Scientist: The target is a TIGR03067 domain-containing protein from Verrucomicrobiota.

Target sequence: MKRIAGILALFALSTFAMLADDLAQLEGKWSAKKTSPEGKSYTQVIEIKKDKFKFRIVGANDEVALYAEGTVKVETSGPFNVVKFTDIKAGASESDTQSIGDDRASIYMLGEGTWTVASNMDKERRNYKPSLDLYTKSAK

Starting minibinder: NNNLEKLKEIIDQLIEMLEEMIEYLESLDVEGEEEKKQKKKAIKDLRDMIKVLKKVKKKGDPDEIEVFIQFVLLMFARMLQQ

Here is the predicted structure of the unmutated complex.
């Protein structure tokens, strides 16, 4: 325990350094494979370019079940890195969207080609369970 | 109910680990202004994380607690991998 705590403390000196260019590193296409409560596989895909995002839930046959788009930014809040999504339009497809009135925020860790995102950590969003998404960056 | 109690015990263990990390950093002599700033920031971030874990434990939502536990454990794993 104390030996491990000392090792972790030394690495914390370098890990909590602020990364000024996180949004630039997030540019590109990210995917996280998921399994529904019913056992069906699907993929969450998010594309980020500058301050814009496009999000898709894609089923096994590459069919889009949900689409969303809007504005994305990053900031810090206490000890956490936070990604915020604003101006969100969502619907069944890119051509069939409606504005939603809620902004969304998630805490994250960004590594080389990996993006870990913890979402729905607010009690007021009881229709969505807290979740941890393990995104990997696409080569395309 | 028993699942929530186990999750709260894990939160307590994570808090204890974070407190030990702070104690280690406080005993560590560093030289240079940049290194001193990094040490102060690390200690502050660790203290703030303990505050968040205590708030999450008090709220008592087992789904939220489980995600925070996984997030912190992944943070520790990433620290060890560098």
């Amino acid at each position: 325990m104390k030996r491990i705590a000392g090792i972790l403390a030394l690495f914390a000196l370098s890990t909590f350094a602020m990364l000024a260019d996180d949004l630039a590193q997030l540019e590109g296409k990210w995917s996280a494979k998921k399994t529904s409560p019913e056992g069906k596989s699907y993929t969450q895909v998010i594309e980020i370019k500058k301050d814009k995002f496009k999000f898709r839930i894609v089923g096994a046959n590459d069919e889009v079940a949900l689409y969303a788009e809007g504005t994305v930014k990053v900031e810090t809040s206490g000890p956490f890195n936070v990604v915020k999504f604003t101006d969100i339009k969502a619907g069944a497809s890119e051509s069939d969207t409606q504005s939603i009135g809620d902004d969304r925020a998630s805490i994250y860790m960004l590594g080389e080609g990996t993006w870990t995102v913890a979402s729905n950590m607010d009690k007021e969003r009881r229709n969505y369970k807290p979740s941890l998404d393990l995104y990997t960056k696409s080569a395309k | 109910n028993n699942n929530l109690e186990k999750l709260k015990e894990i939160i307590d263990q994570l808090i204890e680990m974070l407190e030990e990390m702070i104690e280690y950093l406080e005993s560590l002599d560093v030289e240079g202004e940049e290194e001193k700033k990094q040490k102060k920031k690390a200690i502050k971030d660790l203290r703030d994380m303990i505050k968040v874990l205590k708030k999450v434990k008090k709220k008592g939502d087992p789904d939220e607690i489980e995600v925070f536990i996984q997030f912190v454990l992944l943070m520790f794993a990433r620290m060890l991998q560098q």

Colleague: All structures and effects here come from prediction, so real binding may differ.

Scientist: The first step mutates the binder with Glu20→Arg and Tyr24→Gln. On helix 1, Glu20 grazes target Met1, Lys2 and Ala5, while Tyr24 lies against Gly6, Ala9 and Leu10. Is the interaction likely to be reinforced?

Colleague: No, likely left as is, so we keep the starting design as the current lead. Arg20 has no stable partner and Gln24 only brushes target Ala5, suggesting the tyrosine's packing is dispensable.

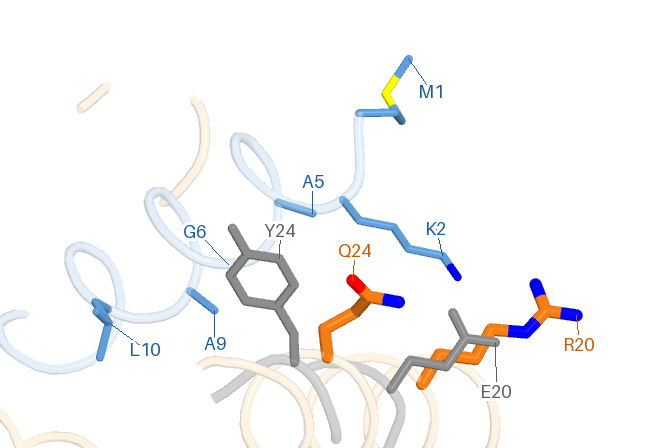
Tyr24→Gln and Glu20→Arg near target Ala5, Gly6, Ala9 and Leu10, with old side chains gray, new ones orange and target residues blue. In every panel, a dashed line is a polar contact in that particular model; the description keeps to bonds found in a majority of the models.

Scientist: Should Leu28→Phe and Phe68→Glu go into affinity maturation? Loop residue Leu28 skims target Leu10 and Leu13; Phe68, on helix 3, meets Phe80, Ile107 and Met121.

Colleague: No, predicted binding falls sharply, with no reliable placement of the binder. Putting a charge into that hydrophobic patch could be costly, though Phe28 may contribute.

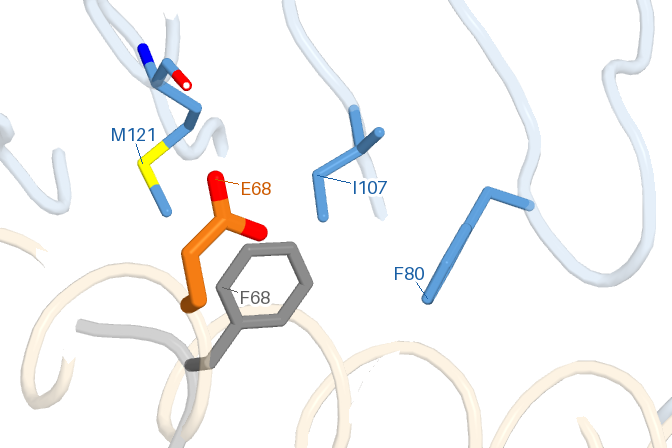
Phe68→Glu, overlaid on the earlier pose, with target Phe80, Ile107 and Met121.

Scientist: Met17 rests on target Met1, Ala5 and Leu8, and Tyr24 on Gly6, Ala9 and Leu10. True or false: Met17→Thr with Tyr24→Met would cost some binding.

Colleague: False, predicted binding is retained, and the current lead stays. Thr17 makes no lasting contact and Met24 just reaches target Ala5, so neither original side chain seems essential.

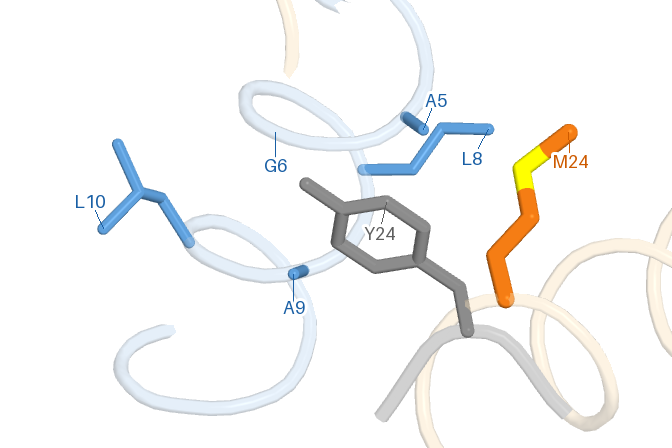
Tyr24→Met beside target Ala5, Gly6, Ala9 and Leu10.

Scientist: Are Asp61→Tyr, Asp63→Phe, Arg78→Met and Leu80→Met likely to reinforce the interaction? Asp61 has no regular partner. Asp63 touches target Pro130, Arg78 grazes Met109 through Gly111, and Leu80 contacts Ile7, Leu8 and Phe11.

Colleague: No, likely badly undermined. No dependable pose emerges. Replacing acids with bulky rings near the target's polar loop might be responsible, but no mutation can be singled out.

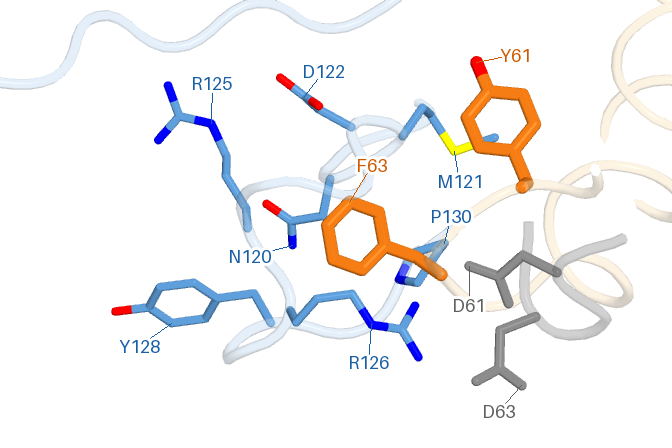
Asp63→Phe and Asp61→Tyr, overlaid on the earlier pose, near target Met121, Arg126 and Pro130.

Scientist: Do Glu20→Leu, Asp48→Phe, Val67→Ile and Met75→Asn belong in the maturation round? Glu20 skims the target's N-terminus, Asp48 touches Pro79, Val67 meets Met121 and Pro130 through Leu132, and Met75 contacts Phe16 and Met109.

Colleague: No, they are predicted to weaken binding greatly, and the pose becomes uncertain. Polar Asn75 may suit its greasy neighbours poorly, or Ile67 may crowd its site.

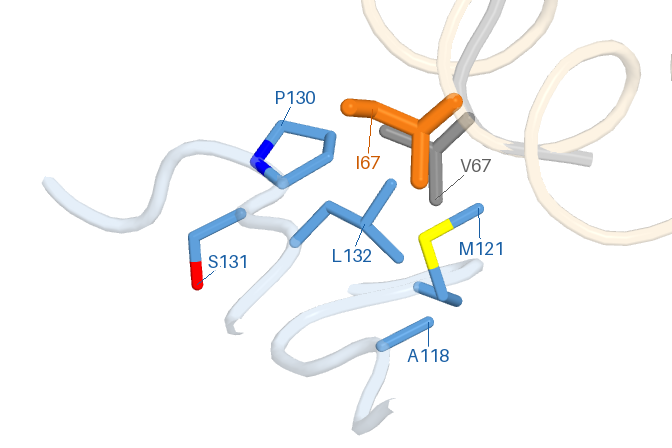
Val67→Ile among target Met121, Pro130, Ser131 and Leu132.

Scientist: On helix 2, Asp45 lies against target Phe16 and Pro79, and Lys59 against Lys123. True or false: Asp45→Leu with Lys59→Glu would cost binding.

Colleague: True, the model expects a loss. Leu45 keeps the same partners, but Glu59 hardly reaches target Lys123 despite their opposite charges. Binder Val67 loses target Ser131 while binder Glu64 gains Pro130, leaving no clear explanation.

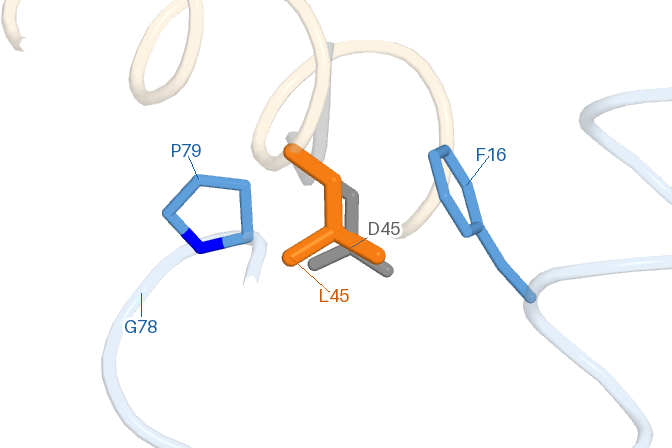
Asp45→Leu beside target Phe16, Gly78 and Pro79.

Scientist: Would Met17→Thr with Asp61→Glu reinforce the interaction? Met17 covers target Met1, Ala5 and Leu8; Asp61, in a loop, has no steady partner.

Colleague: No, likely undermined. Thr17 only brushes target Ala5 and Leu8, while Glu61 forms a salt bridge with Arg126. Thr17 was tolerated earlier, so suspicion falls on Glu61 or the combination. An exposed salt bridge may barely repay the cost of shedding water.

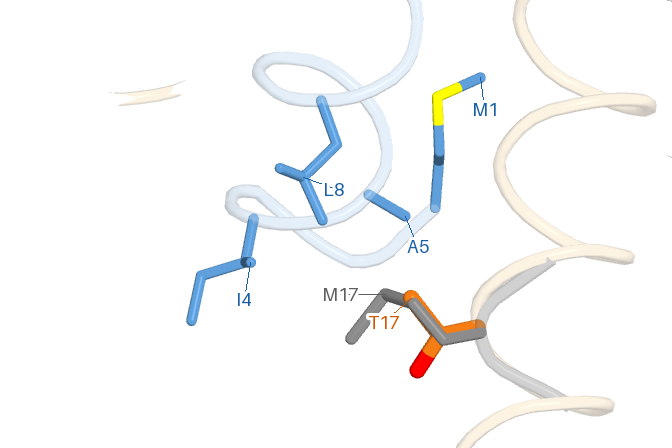
Met17→Thr near target Met1, Ile4, Ala5 and Leu8.

Scientist: Should Leu25→Ile and Phe71→Met go forward? Leu25 touches target Ala9 and Leu13; Phe71 nestles among Phe80, Ile107, Tyr108, Met109 and Ala118.

Colleague: No, they seem to weaken predicted binding. Ile25 keeps its partners, whereas Met71 gains target Leu132 but loses Phe80 and Ala118. A flat ring may fill this site better than a flexible chain.

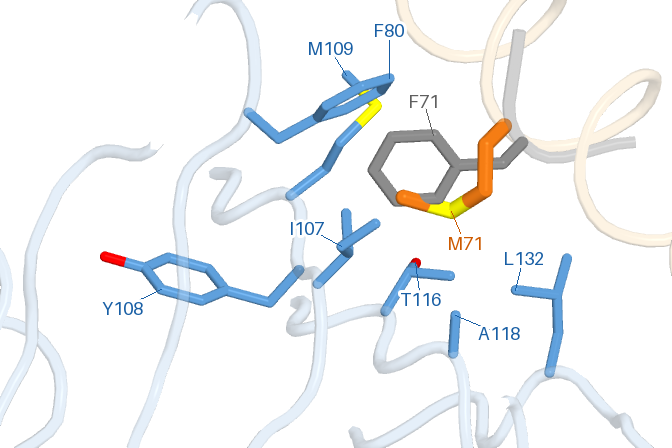
Phe71→Met with target Phe80, Ile107, Met109, Ala118 and Leu132.

Scientist: True or false: Glu16→Lys, Glu20→Ala, Met21→His and Tyr24→Ala would cost binding. Glu16 is off the interface, Glu20 at its edge. Met21 contacts target Ala5, Leu8 and Ala9, and Tyr24 contacts Gly6, Ala9 and Leu10.

Colleague: True, predicted binding drops. Lys16 and Ala20 have no stable contacts, Ala24 meets target Ala5, and His21 touches Leu8 and hydrogen-bonds to its backbone. A polar ring may suit this nonpolar helix poorly, though it isn't tested alone.

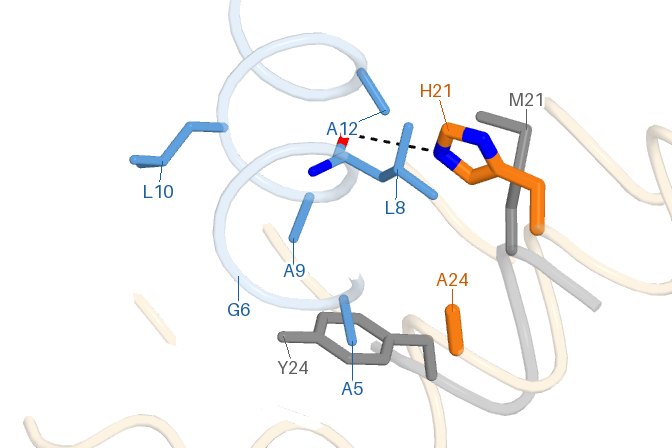
Met21→His and Tyr24→Ala along target Ala5, Leu8, Ala9 and Leu10.

Scientist: Met17 and Met21 share target Ala5 and Leu8. Are Met17→Thr and Met21→Ala likely to strengthen the interaction?

Colleague: No, likely unchanged, so the current lead stands. Thr17 skims target Ile4, Ala5 and Leu8, Ala21 still meets Ala5 and Ala9, and binder Leu46 picks up target Ala12. A small nonpolar residue apparently suffices at 21.

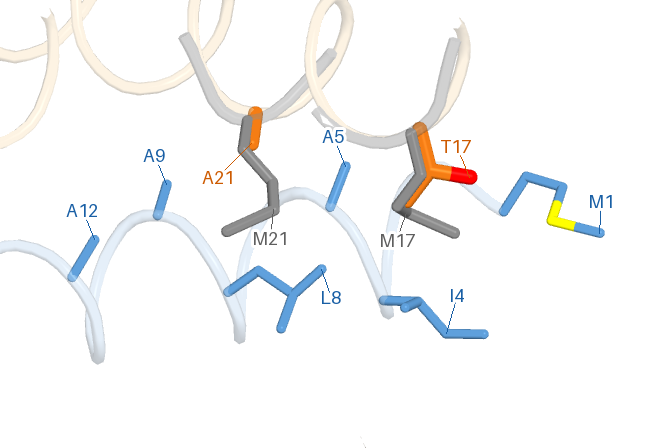
Met21→Ala and Met17→Thr facing target Ile4, Ala5, Leu8 and Ala9.

Scientist: Should Glu35→Gly, Gln38→Glu, Phe68→Met and Leu74→Arg enter the maturation round? Glu35 has no steady contact and Gln38 grazes target Leu13. Phe68 sits on Phe80, Ile107 and Met121, and Leu74 skims Met109, Thr116, Leu132 and Leu134.

Colleague: Yes, they seem to boost predicted binding, and this becomes the current lead. Gly35 and Glu38 change no contacts. Met68 keeps target Phe80 and Met121, and Arg74 settles against Leu134. Arginine's long stem may pack while its charge stays solvated, but the credit belongs to the set.

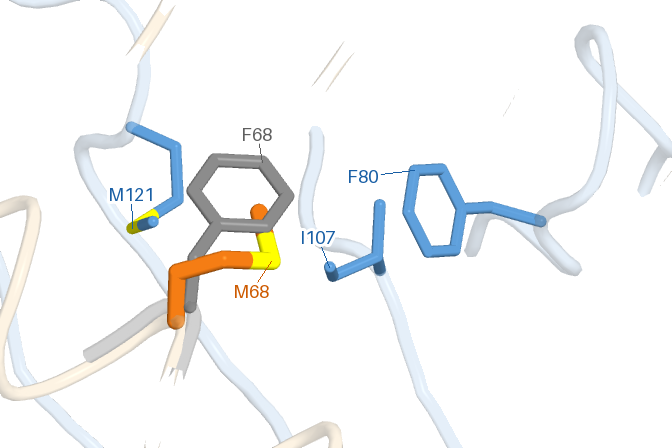
Phe68→Met with target Phe80, Ile107 and Met121.

Scientist: On helix 3, Phe76 touches target Leu8, and Met79 meets Leu8, Phe11, Ala12 and Thr15. True or false: Phe76→Tyr with Met79→Phe would cost binding.

Colleague: True, a loss is predicted. Tyr76 loses its hold and Phe79 merely brushes target Leu8. The added hydroxyl and rigid ring may fit poorly against that helix.

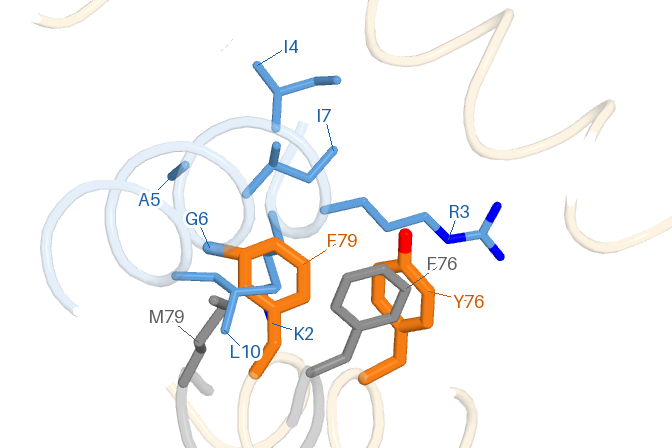
Met79→Phe and Phe76→Tyr near target Ile4, Ile7 and Leu10.

Scientist: Are Asp45→Arg and Arg78→Leu likely to reinforce the interaction? Asp45 contacts target Phe16 and Pro79, and Arg78 now hydrogen-bonds to the Leu110 backbone.

Colleague: Yes, likely reinforced, and both join the current lead. Arg45 keeps those partners and adds a hydrogen bond to the target's Pro79 backbone. Leu78 trades its predecessor's hydrogen bond for packing against Met109 and Gly111. Either could explain the gain.

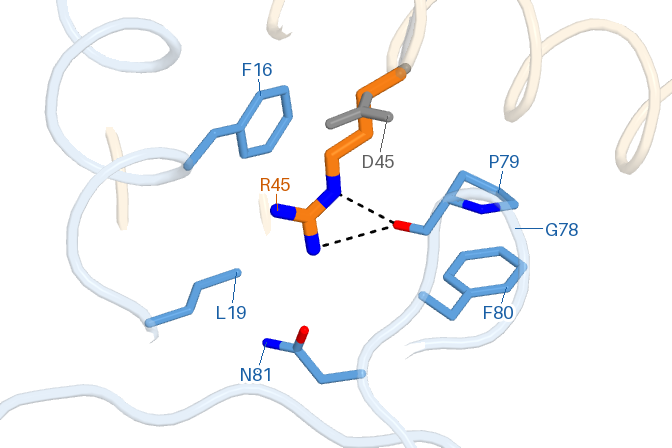
Asp45→Arg beside target Phe16, Pro79 and Phe80.

Scientist: Should Arg45→Met, Met49→Ala, Val67→Arg and Phe76→Ile go forward? Arg45 holds target Phe16 and Pro79, Met49 touches Pro79 and Phe80, Val67 meets Met121 and Pro130 through Leu132, and Phe76 touches Leu8.

Colleague: No, predicted binding is far weaker, and the binder docks differently. Ala49 and Arg67 lose contact, Met45 grazes target Ile7, and Ile76 moves to Phe80 and Met121. Probably too many anchors change together.

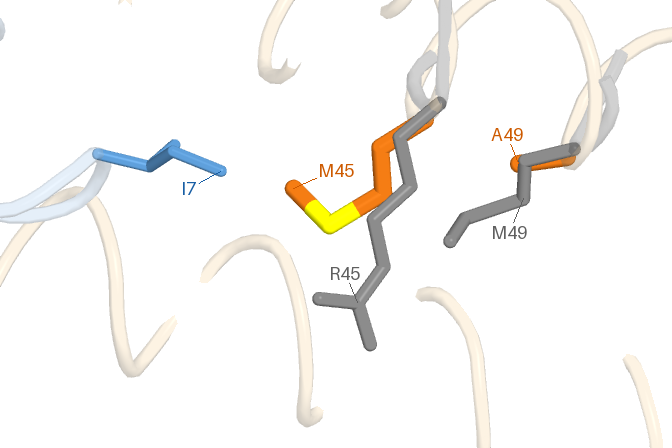
Arg45→Met and Met49→Ala near target Ile7, with the old binder overlaid on the new pose.

Scientist: True or false: Met21→Glu, Leu46→Glu, Asp48→Glu and Val52→Leu would cost binding. Met21 faces target Ala5, Leu8 and Ala9, Leu46 touches Phe16, Asp48 touches Pro79, and Val52 meets Pro79 and Phe80.

Colleague: True, and the predicted loss is large. Glu21 keeps its partners and hydrogen-bonds to the target's Ala9 backbone, but Glu46 leaves Phe16. Glu48 adds Gly78, Leu52 loses Pro79, and helix 1 sheds other contacts. Burying acids against a hydrophobic helix is a plausible cause.

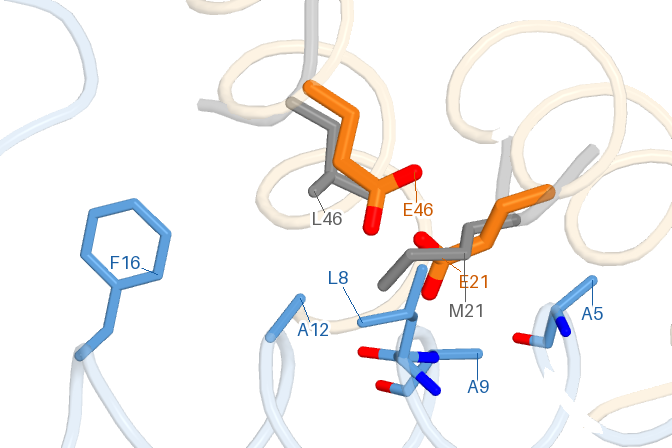
Met21→Glu and Leu46→Glu with target Leu8, Ala9, Ala12 and Phe16.

Scientist: Would Glu20→Met, Leu25→Phe, Met68→Gln and Phe71→Tyr reinforce the interaction? Glu20 skims the target's N-terminus, Leu25 touches Ala9 and Leu13, Met68 meets Phe80 and Met121, and Phe71 fills the site around Ile107 and Met109.

Colleague: No, likely about level, and the current lead stays. The pose changes, though: Gln68 and Tyr71 disengage, Met20 takes target Phe80 and Met109, and Phe25 meets Ile4 and Ile7. That says little about tolerance in the original arrangement.

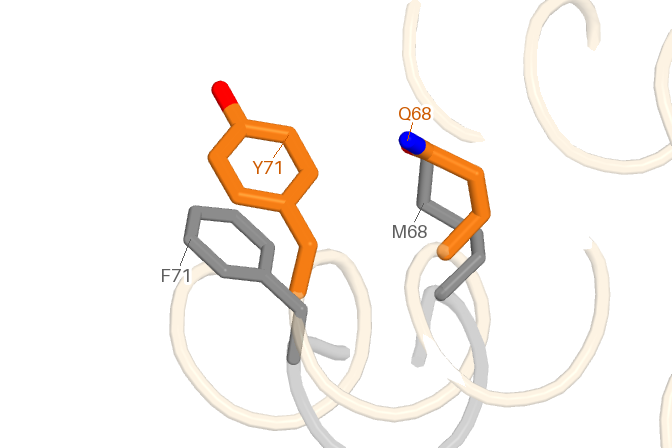
Phe71→Tyr and Met68→Gln, with the old binder overlaid on the new pose and no target residue close enough to draw.

Scientist: Should Leu14→Ile and Glu33→Lys go into maturation? Neither original residue steadily touches the target.

Colleague: Optional; predicted binding seems unaffected, so they aren't carried forward. Both remain off the interface, which probably explains it.

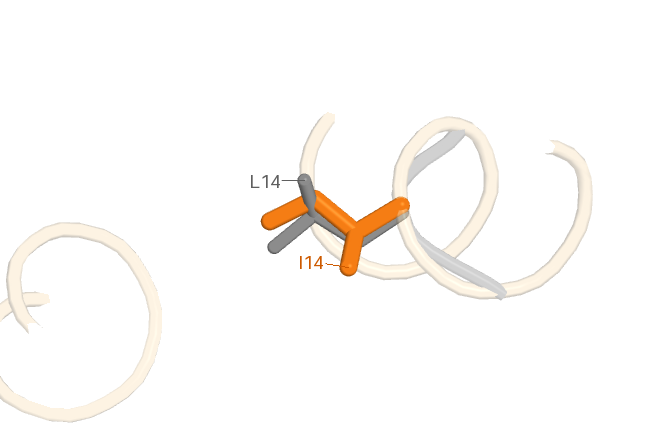
Leu14→Ile, with no target residue close enough to draw.

Scientist: True or false: Met21→Gln, Tyr24→Ala, Leu46→Arg and Phe76→Leu would cost binding. Met21 and Tyr24 cover the target helix between Ala5 and Leu10, Leu46 touches Phe16, and Phe76 touches Leu8.

Colleague: True, predicted binding declines, and the pose shifts. Gln21 moves to target Leu10, Ala24 grazes Ile7, Arg46 skims Leu10 and Ser14, and Leu76 disengages. Thinning the hydrophobic face may let the target helix slide.

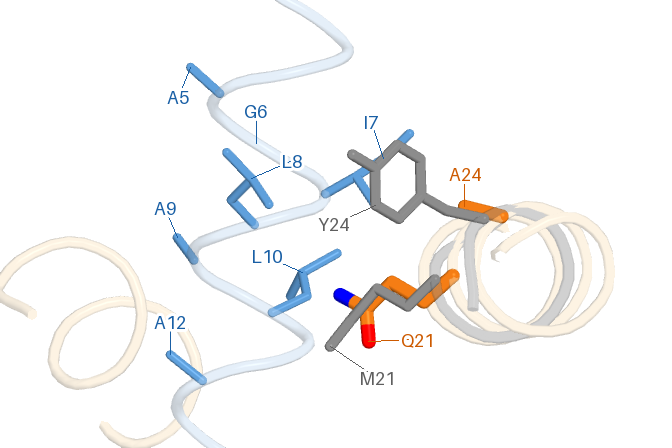
Met21→Gln and Tyr24→Ala along target Ala5, Ile7, Ala9 and Leu10.

Scientist: Which design comes out best overall?

Colleague: The one carrying Glu35→Gly, Gln38→Glu, Asp45→Arg, Phe68→Met, Leu74→Arg and Arg78→Leu. It is predicted to bind far better than the start, with a confidently modelled interface.

Its sequence is: NNNLEKLKEIIDQLIEMLEEMIEYLESLDVEGEEGKKEKKKAIKRLRDMIKVLKKVKKKGDPDEIEVMIQFVLRMFALMLQQ

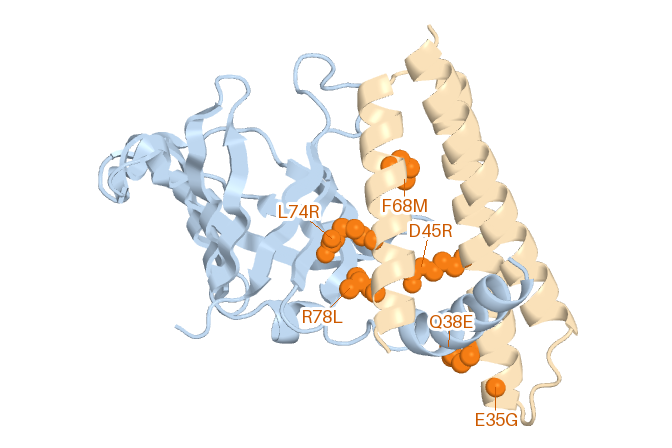
The whole final complex, with the target pale blue, the binder pale orange and side chains differing from the start as orange spheres.

Scientist: So what does this target want from a binder?

Colleague: The predictions favor hydrophobic cover on two surfaces, though mutations always came in groups, so individual preferences are inferences. Against the target's strands and nearby loops, binder helix 3 offers compact Val67, nonpolar Met68, aromatic Phe71, Met75 and Leu78, while Met49 and Val52 cover target Pro79 and Phe80. Against the target's N-terminal helix, keep binder Leu25, Leu46, Phe76 and Met79, with methionine or alanine at 21. Binder positions 17 and 24 are more forgiving.

Long side chains that both pack and hydrogen-bond appear to suit the rim: in the best design, binder Arg45 bonds to the target's Pro79 backbone and Arg74 to target Thr116. Avoid charged or polar residues at binder positions 21, 46, 67, 68 and 75, and don't assume a new salt bridge or hydrogen bond will improve predicted binding.